# Design review: a nanobody against a bacterial DUF488 family protein

The target was a DUF488 family protein from bacteria.

Target sequence: MTDIRIKRIYEDAAESDGYRALVDRLWPRGISKDRAQLDEWAKDLSPSDEMRKEFGHDEDAWPHFQKAYRQHLTAKACQERMRELLEAAGDGALTLLFAAKNEERNNAIVLKDALEDMKSP

Starting nanobody (VHH), numbered sequentially rather than by an antibody scheme: QVQLQESGGGLVQPGGSLRLSCAASGFTLSSYSMYWVRQAPEKGLEWVSTIYKDGSTKYYKDSVKGRFTVSRDNAKNTLYLQMNSLKPEDAAQYYCATYIPSPDGGEYYRGQGTQVTVSS

Co-folded model of the target and the binder:
Amino acid sequence: MTDIRIKRIYEDAAESDGYRALVDRLWPRGISKDRAQLDEWAKDLSPSDEMRKEFGHDEDAWPHFQKAYRQHLTAKACQERMRELLEAAGDGALTLLFAAKNEERNNAIVLKDALEDMKSP
Amino acid sequence: QVQLQESGGGLVQPGGSLRLSCAASGFTLSSYSMYWVRQAPEKGLEWVSTIYKDGSTKYYKDSVKGRFTVSRDNAKNTLYLQMNSLKPEDAAQYYCATYIPSPDGGEYYRGQGTQVTVSS
């Protein structure tokens, strides 16, 4: 079973991170490609620009954002990409990287929950 | 252009061994995590093994642990899967795979595969 984690991209990369995937739509400010040490920029699994702008301006929009983003991830193309992420990490770690300061309410948490549901047969 | 070419498949008896190769071109294999997947006729794609880009961190599907070994040769830009104690349930088309990032988000690559047949 894949061990799915989240981590701010501004924290140092570690070997224990396993497969490192950036799940933001925009490249984070102040992070070079060399520092990021990404295995994948999963831009296609990130929230749409509309979802991102709506959430970023209103913290009370969190329940709506969770619902909209979860629904977006049910698309066949997203489901295929999510399975590829799990396959790439295998039984190791998959670390979802994000830039947001709020570590408890962000896009990576929503994607993590969706990937956890996909792991369960 | 990025290309993966698997080879080394064949017909073996139960308990036999095969060594699969995956020759990479158009990219440096050691810059990316690499993995093996397989597909049997009655199943979808099934993950088999991953080797992380550090070259030493390796993971295996439980059913192949102790029998299969993933490795790479950076000088030859080639990934390997040593398969020992083969069982009928290991019969499948075997593919190597990787994801290569790009400014447009990157792309998933998988070769054409090599067939492993295990017969009594």
């Amino acid at each position: 079973m894949t061990d799915i984690r989240i981590k701010r991209i501004y924290e140092d990369a570690a070997e224990s991170d396993g497969y490192r995937a950036l799940v933001d739509r925009l490249w984070p400010r102040g992070i070079s490609k060399d520092r990021a040490q990404l295995d994948e920029w999963a831009k296609d699994l990130s929230p749409s620009d509309e979802m991102r702008k709506e959430f970023g301006h209103d913290e009370d929009a969190w329940p709506h954002f969770q619902k909209a983003y979860r629904q977006h991830l049910t698309a066949k193309a997203c489901q295929e990409r999510m399975r590829e992420l799990l396959e790439a990490a295998g039984d190791g770690a998959l670390t979802l990287l994000f830039a947001a300061k709020n570590e408890e309410r962000n896009n990576a948490i929503v994607l993590k929950d969706a990937l956890e549901d996909m792991k369960s047969p | 252009q990025v290309q993966l070419q698997e080879s080394g498949g064949g017909l073996v008896q139960p308990g036999g061994s095969l060594r699969l190769s995956c020759a990479a071109s158009g990219f440096t294999l050691s810059s990316y995590s690499m993995y093996w997947v397989r597909q049997a006729p009655e199943k979808g794609l099934e993950w088999v093994s991953t080797i992380y880009k550090d070259g030493s961190t390796k993971y295996y599907k439980d059913s192949v642990k102790g029998r299969f070994t993933v490795s790479r040769d950076n000088a030859k830009n080639t990934l390997y899967l040593q398969m020992n104690s083969l069982k009928p349930e290991d019969a499948a088309q075997y593919y190597c795979a990787t994801y290569i990032p790009s400014p447009d988000g990157g792309e998933y690559y998988r070769g054409q595969g090599t067939q492993v047949t295990v017969s009594s």

All structures and binding outcomes here were computed, and none was checked by experiment.

## Round 1: Y52L/G105L/Y108A

The starting design, the first incumbent, had no reliable pose on the target, so its residues had no assignable contacts. The edits put leucine in place of Y52 in CDR2 and G105 in CDR3, and cut Y108 in CDR3 back to alanine. With these edits, affinity was predicted to decrease. The variant could not be placed reliably either, leaving no contacts to explain the loss.

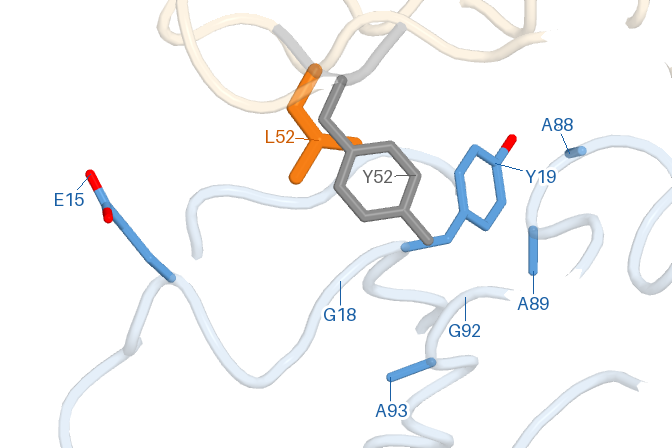
Y52L with target residues including G18, Y19 and A93, with the old side chain in gray, the new one in orange and the target's residues in blue. Each close-up shows one of several predicted models, with close polar atoms joined by dashes; the text follows the consensus of the predictions, so the two can differ.

## Round 2: K53N/Y108L

K53 in CDR2 lost its positive charge, and Y108 exchanged its ring for an aliphatic side chain; neither had known partners. With the pair present, the binder's hold was expected to loosen. No dependable pose emerged to show why, and the starting design remained the incumbent.

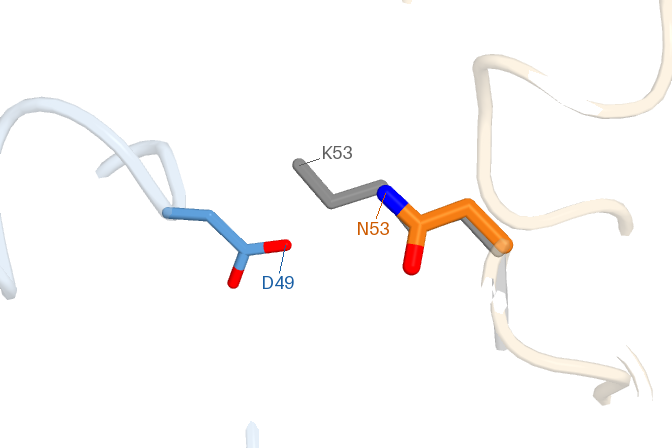
K53N near target D49, with the old binder laid onto the new pose.

## Round 3: S33A/Y99N

S33 in CDR1 lost its hydroxyl, and Y99 in CDR3 became a small amide, again with no known contacts to disturb. Introduced into the binder, the edits compromised predicted affinity. The binding mode stayed unresolved, as did the cause.

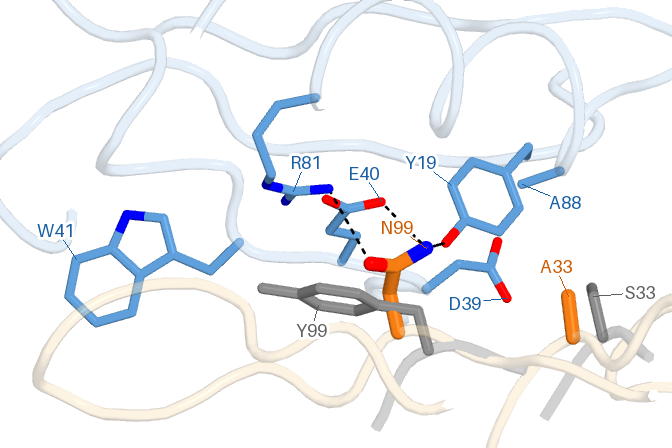
Y99N and S33A with target residues including Y19, D39, E40 and W41.

## Round 4: Y52I/K53R/T57I

These edits all fell in CDR2, which had no established contacts. Y52 and T57 became isoleucine, and K53 became arginine. Predicted affinity after the edits: improved. The variant became the incumbent.

The binder now had a defined pose. Its I52 rested against target G18 and Y19, its I57 lay against target E15, and its R53 packed against target Q37 and hydrogen-bonded to that residue's backbone. A compact, branched hydrophobe plausibly suited the surface formed by a glycine and an aromatic ring, while arginine offered a long-reaching hydrogen-bond donor. No one edit could be credited, since they arrived together.

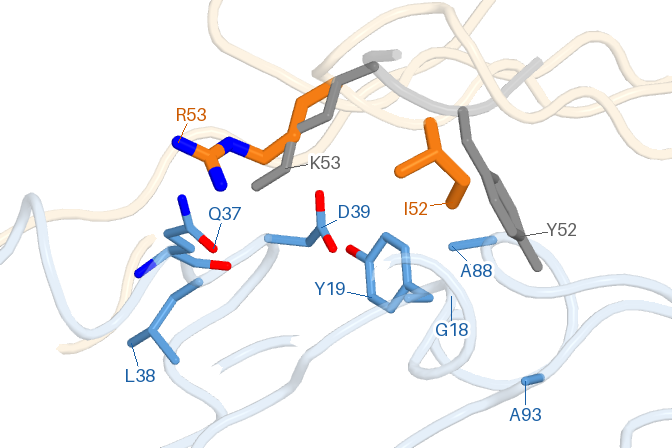
Y52I and K53R with target residues including G18, Y19 and Q37.

## Round 5: Y59F/Y99N/P103Y

In the incumbent, Y59 of CDR2 lay against target G92. In CDR3, Y99 packed against target E40 and hydrogen-bonded to the backbone of target W41, while the backbone of P103 bonded to target K43. If the binder took on Y59F/Y99N/P103Y, its engagement was predicted to be severely impaired.

The defined pose was lost. Asparagine probably could not cover the surface that the Y99 ring had, and replacing proline may have loosened CDR3, but these effects were not separated.

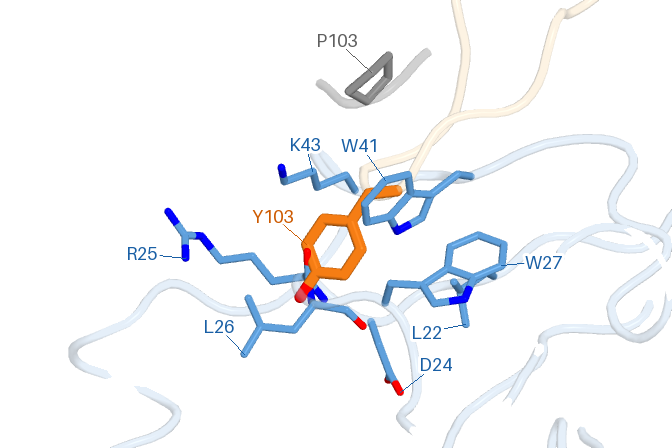
P103Y, laid onto the earlier design's pose, with target residues including W27, W41 and K43.

## Round 6: S56E/Y99N/G105L

Y99N was joined here by edits to S56 of CDR2, which hydrogen-bonded to target E15, and G105, which only grazed target W41 and K43. With this combination, affinity was predicted to fall sharply.

No trustworthy pose remained. Besides removing the ring that lay on target E40, the edits put a glutamate beside target E15, where like charges may have repelled.

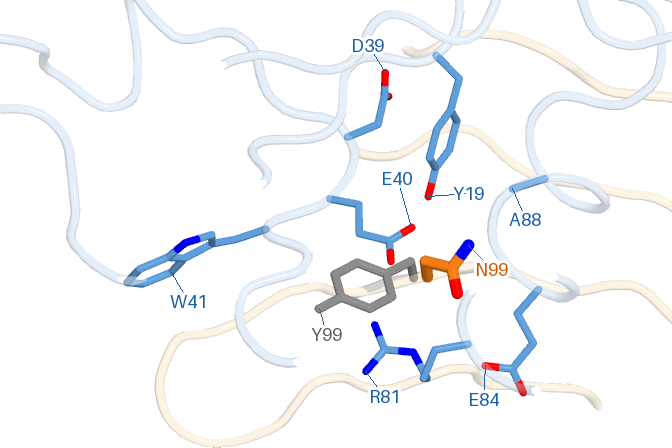
Y99N, laid onto the earlier design's pose, with target residues including Y19, E40 and W41.

## Round 7: I52Y/R53K/Y108R

Binder I52, on target G18 and Y19, and binder R53, on target Q37, reverted to their starting identities. Arginine replaced Y108, which packed against target E40 and E84 and hydrogen-bonded to target E40 and the L85 backbone. With these edits present, the binder's hold was expected to loosen greatly.

The variant had no settled position on the target. Offering a positive charge to the nearby glutamates was evidently not enough in this combination, though the reversions may have shared the blame.

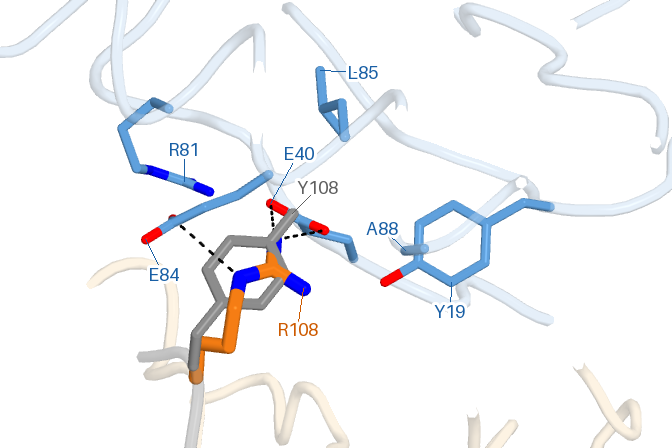
Y108R with target residues including E40, R81, E84 and L85.

## Round 8: S33K/Y35F/S102L

In CDR1, S33 sat against target Y19 and hydrogen-bonded to target D39, and Y35 rested on target E87 and A88. S102 of CDR3 merely brushed target W41. Introduced into the binder, S33K/Y35F/S102L badly compromised predicted affinity.

The pose did not survive. Lysine might seem a natural partner for target D39, but its long chain may not have fitted where serine made a short-range bond. The other edits could also have contributed.

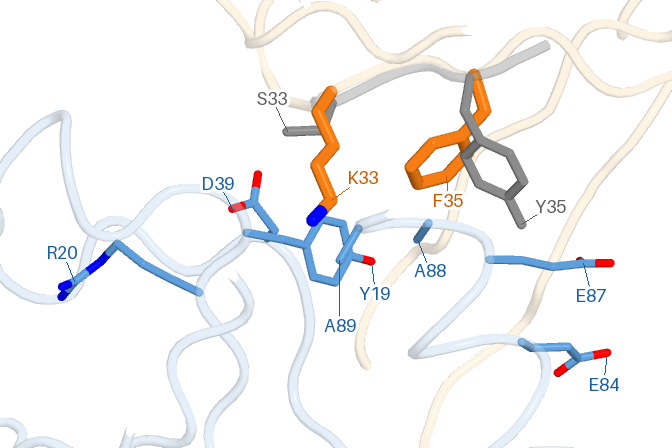
S33K and Y35F, laid onto the earlier design's pose, with target residues including Y19, D39, E87 and A88.

## Round 9: Y35S/S56K/G105Q

The edits removed the Y35 ring from target E87 and A88, turned the serine bonded to target E15 into lysine, and enlarged G105 near target W41 and K43. Predicted affinity after the edits: reduced.

No new contacts could be assigned with confidence. Serine probably left the target helix less covered, and any attraction between binder K56 and target E15 did not rescue the combination.

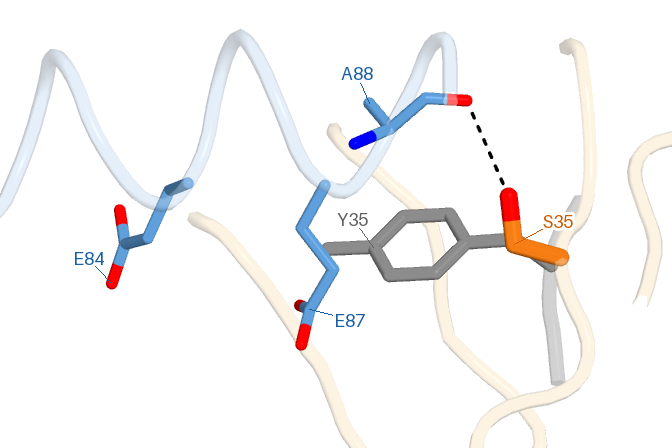
Y35S with target E84, E87 and A88.

## Round 10: M34A/Y108V

M34 in CDR1, which had no lasting target contact, became alanine. Valine replaced Y108, which had packed against target E40 and E84 and bonded to target E40 and the L85 backbone. If the binder took on this pair, its engagement was predicted to be greatly enhanced. The variant became the incumbent.

Binder V108 touched only target E84, and binder A34 still made no steady contact, so the contacts alone did not explain the gain. A smaller residue at 108 may have let the binder seat better, or A34 may have shifted CDR1 from within. Smallness was no guarantee: Y108A and Y108L had both been in losing combinations on the starting design.

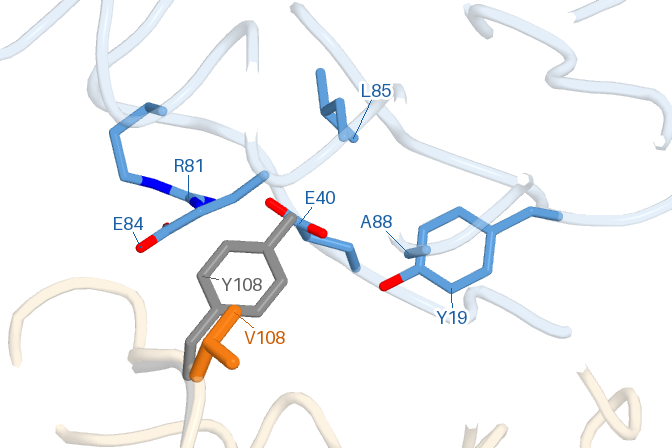
Y108V with target residues including E40, E84 and L85.

## Round 11: S33D/I52Y/V108Y

Aspartate replaced S33, the partner of target Y19 and D39. Tyrosine returned in place of I52, on target G18 and Y19, and of V108, on target E84. With these edits, affinity was predicted to decrease steeply.

The binder could no longer be placed reliably. Its D33 would probably have faced the like charge of target D39, and the tyrosines undid parts of both earlier gains' edit sets, so several causes were possible.

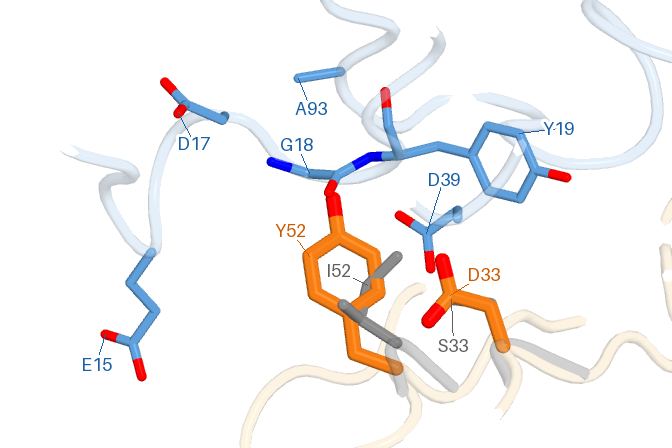
I52Y and S33D, laid onto the earlier design's pose, with target residues including G18, Y19 and D39.

## Round 12: S33H/I57R

Histidine took the place of S33 beside target Y19 and D39, and arginine replaced I57, which lay against target E15. With both present, the binder's hold was expected to loosen greatly.

No credible pose was found. A ring may have been too bulky at binder position 33, and the chance of a salt bridge from binder R57 to target E15 apparently did not compensate.

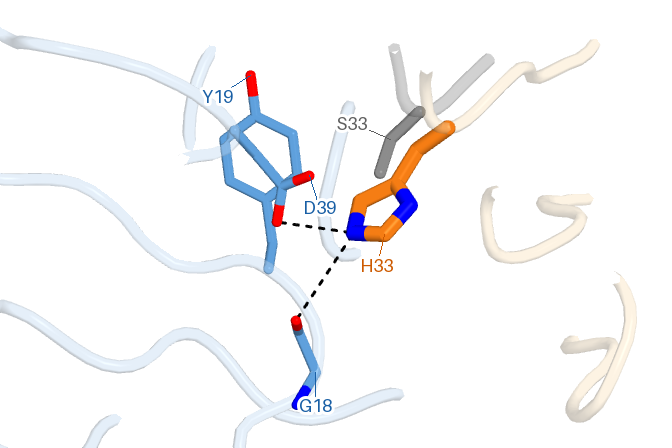
S33H with target G18, Y19 and D39.

## Round 13: L29I/S31K/E107K

L29 and S31 in CDR1 and E107 in CDR3 had no steady contact with the target. The edits reshaped a hydrophobic side chain and made the binder more positive. Introduced together, they improved predicted affinity, and the variant became the incumbent.

The new residues made no steady target contacts either, so direct interactions did not account for the result. The site was rich in acids, including target E15, D39, E40, E84 and E87, which made longer-range attraction a reasonable inference. A change in loop shape was also possible.

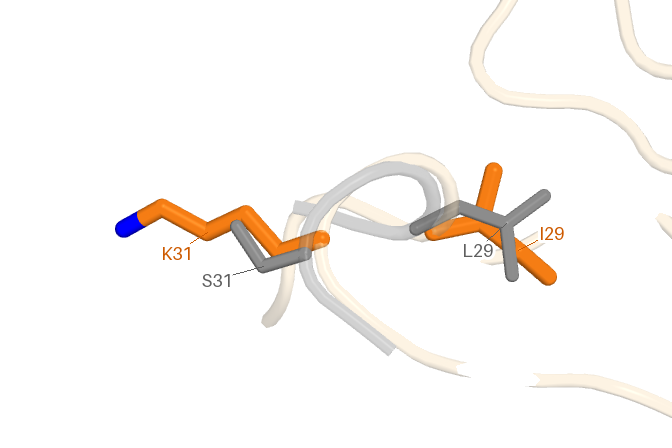
S31K and L29I, with no target residue close enough to be drawn.

## Round 14: I52V/Y99N

I52, on target G18 and Y19, was shortened by one carbon. Y99, which in this incumbent simply packed against target E40, became asparagine. Predicted affinity after the edits: greatly reduced.

The pose became uncertain. Y99N was the more drastic edit and had been in a losing variant each time it appeared, making it the likelier cause, although it was never tested alone.

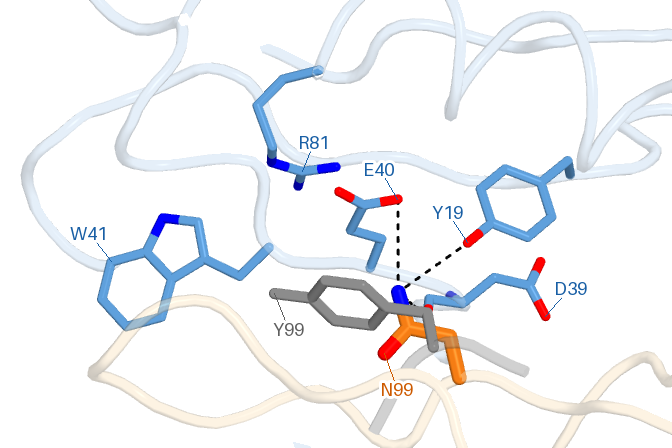
Y99N with target residues including Y19, E40 and W41.

## Round 15: S33K/Y59M/G105E

Lysine replaced S33 at target Y19 and D39, methionine replaced Y59 on target G18 and G92, and glutamate replaced G105, which skimmed target W41. If the binder took on these edits, its engagement was predicted to be severely impaired.

There was no dependable pose to inspect. Crowding at binder position 33 was again plausible. A flexible methionine may also have covered the target's glycines less well than a flat ring, and the added acid may have been unwelcome at an acidic site.

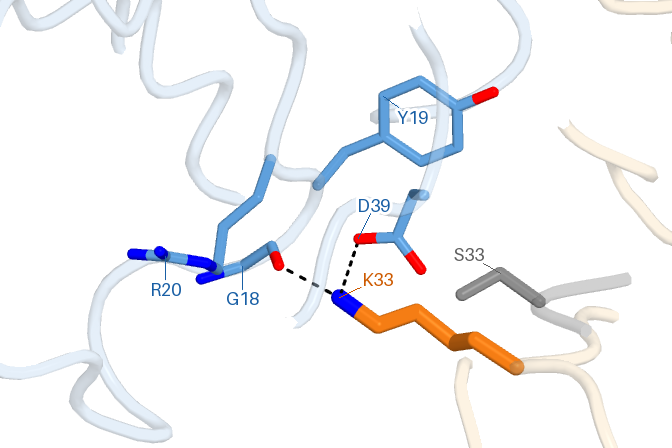
S33K with target G18, Y19, R20 and D39.

## Round 16: R53Y/Y99E

R53, by now only in glancing contact with target Q37, L38 and D39, became tyrosine. Y99, against target E40, became glutamate. With this pair, affinity was predicted to drop sharply.

The binder lost its defined placement. Its E99 would have put a negative charge next to target E40 while removing the ring's packing surface, a likely penalty that could not be separated from the loss of arginine's charge.

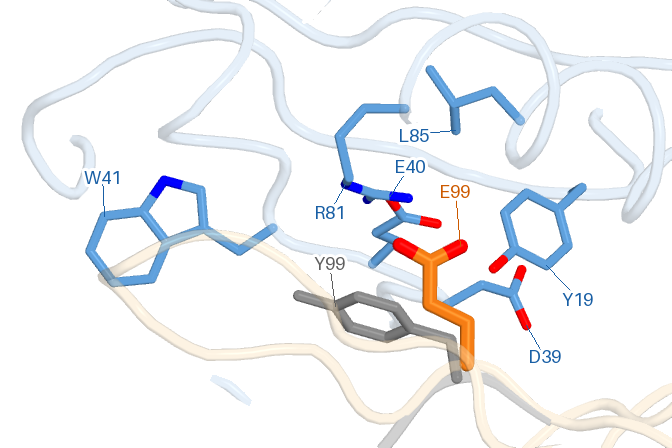
Y99E, laid onto the earlier design's pose, with target residues including D39, E40 and R81.

## Round 17: I52Y/R53K/Y99L

I52, on target G18 and Y19, and R53, at the edge of target Q37 to D39, reverted to tyrosine and lysine. Leucine replaced Y99 against target E40. With these edits present, the binder's hold was expected to loosen, and the incumbent stayed.

This variant kept a defined pose. Binder Y52 lay on target G18 and Y19 and bonded to the target's A93 backbone. Binder K53 bonded to the target's L38 backbone and formed packing and a salt bridge with target D39, while binder L99 packed against target Y19 and L85. Elsewhere, binder Y35 gained a hydrogen bond to target E87, and binder P101 came to rest on target E40. However, binder S33 lost its bond to target D39, and binder Y59 left target G18.

Those losses may have outweighed the new interactions. The surviving pose suggested that tyrosine could fit at 52, and that position 99 tolerated a hydrophobe better than a polar or acidic residue.

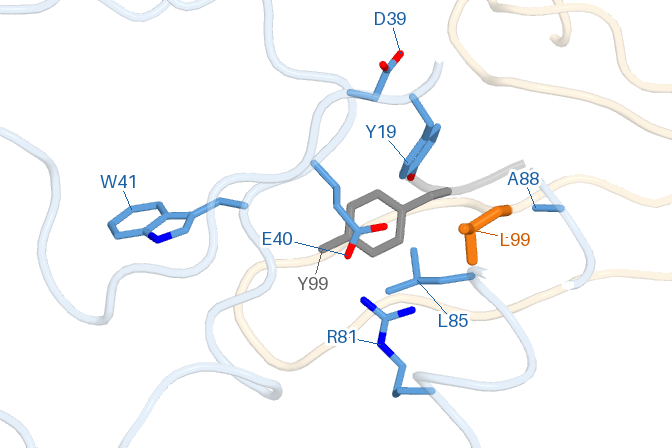
Y99L with target residues including Y19, E40 and L85.

## The best design

The round 13 incumbent was the best overall, with predicted binding far better than the start's and a confidently modelled interface. It carried L29I/S31K/M34A/Y52I/K53R/T57I/E107K/Y108V.

Final sequence: QVQLQESGGGLVQPGGSLRLSCAASGFTISKYSAYWVRQAPEKGLEWVSTIIRDGSIKYYKDSVKGRFTVSRDNAKNTLYLQMNSLKPEDAAQYYCATYIPSPDGGKVYRGQGTQVTVSS

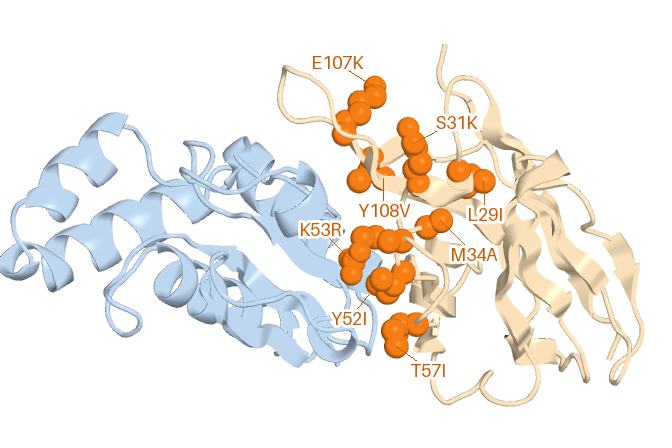
The final complex, with the target in pale blue, the binder in pale orange and the side chains that differ from the start as orange spheres.

## What this target wants from a binder

The predictions favored hydrophobic and aromatic packing across an acidic surface with glycine-containing loops. In CDR2, that meant branched side chains at I52, on target G18 and Y19, and I57, on target E15, plus the Y59 ring over target G18 and G92. In CDR1, they favored a small hydrogen-bonding S33 at target Y19 and D39, and the Y35 ring on target E87 and A88. In CDR3, they favored aromatic Y99 on target E40 and compact V108 on target E84, the latter together with M34A.

Unedited positions also carried the modelled interface. Binder T50 bonded to the target's A88 backbone, framework W47 covered target G90 and D91, and framework V37 and R110 met target E87 through packing and a salt bridge, respectively.

The predictions disfavored variants with bulky or charged residues at binder position 33, asparagine or glutamate at 99, or new acids near the target's own. Added positive charge accompanied a gain when it lay outside the direct contacts, but only losses at contact positions 33, 56, 57 and 108. Extra hydrogen bonds did not reliably mean better predicted binding. Because every round combined edits, each of these single-position preferences remained an inference.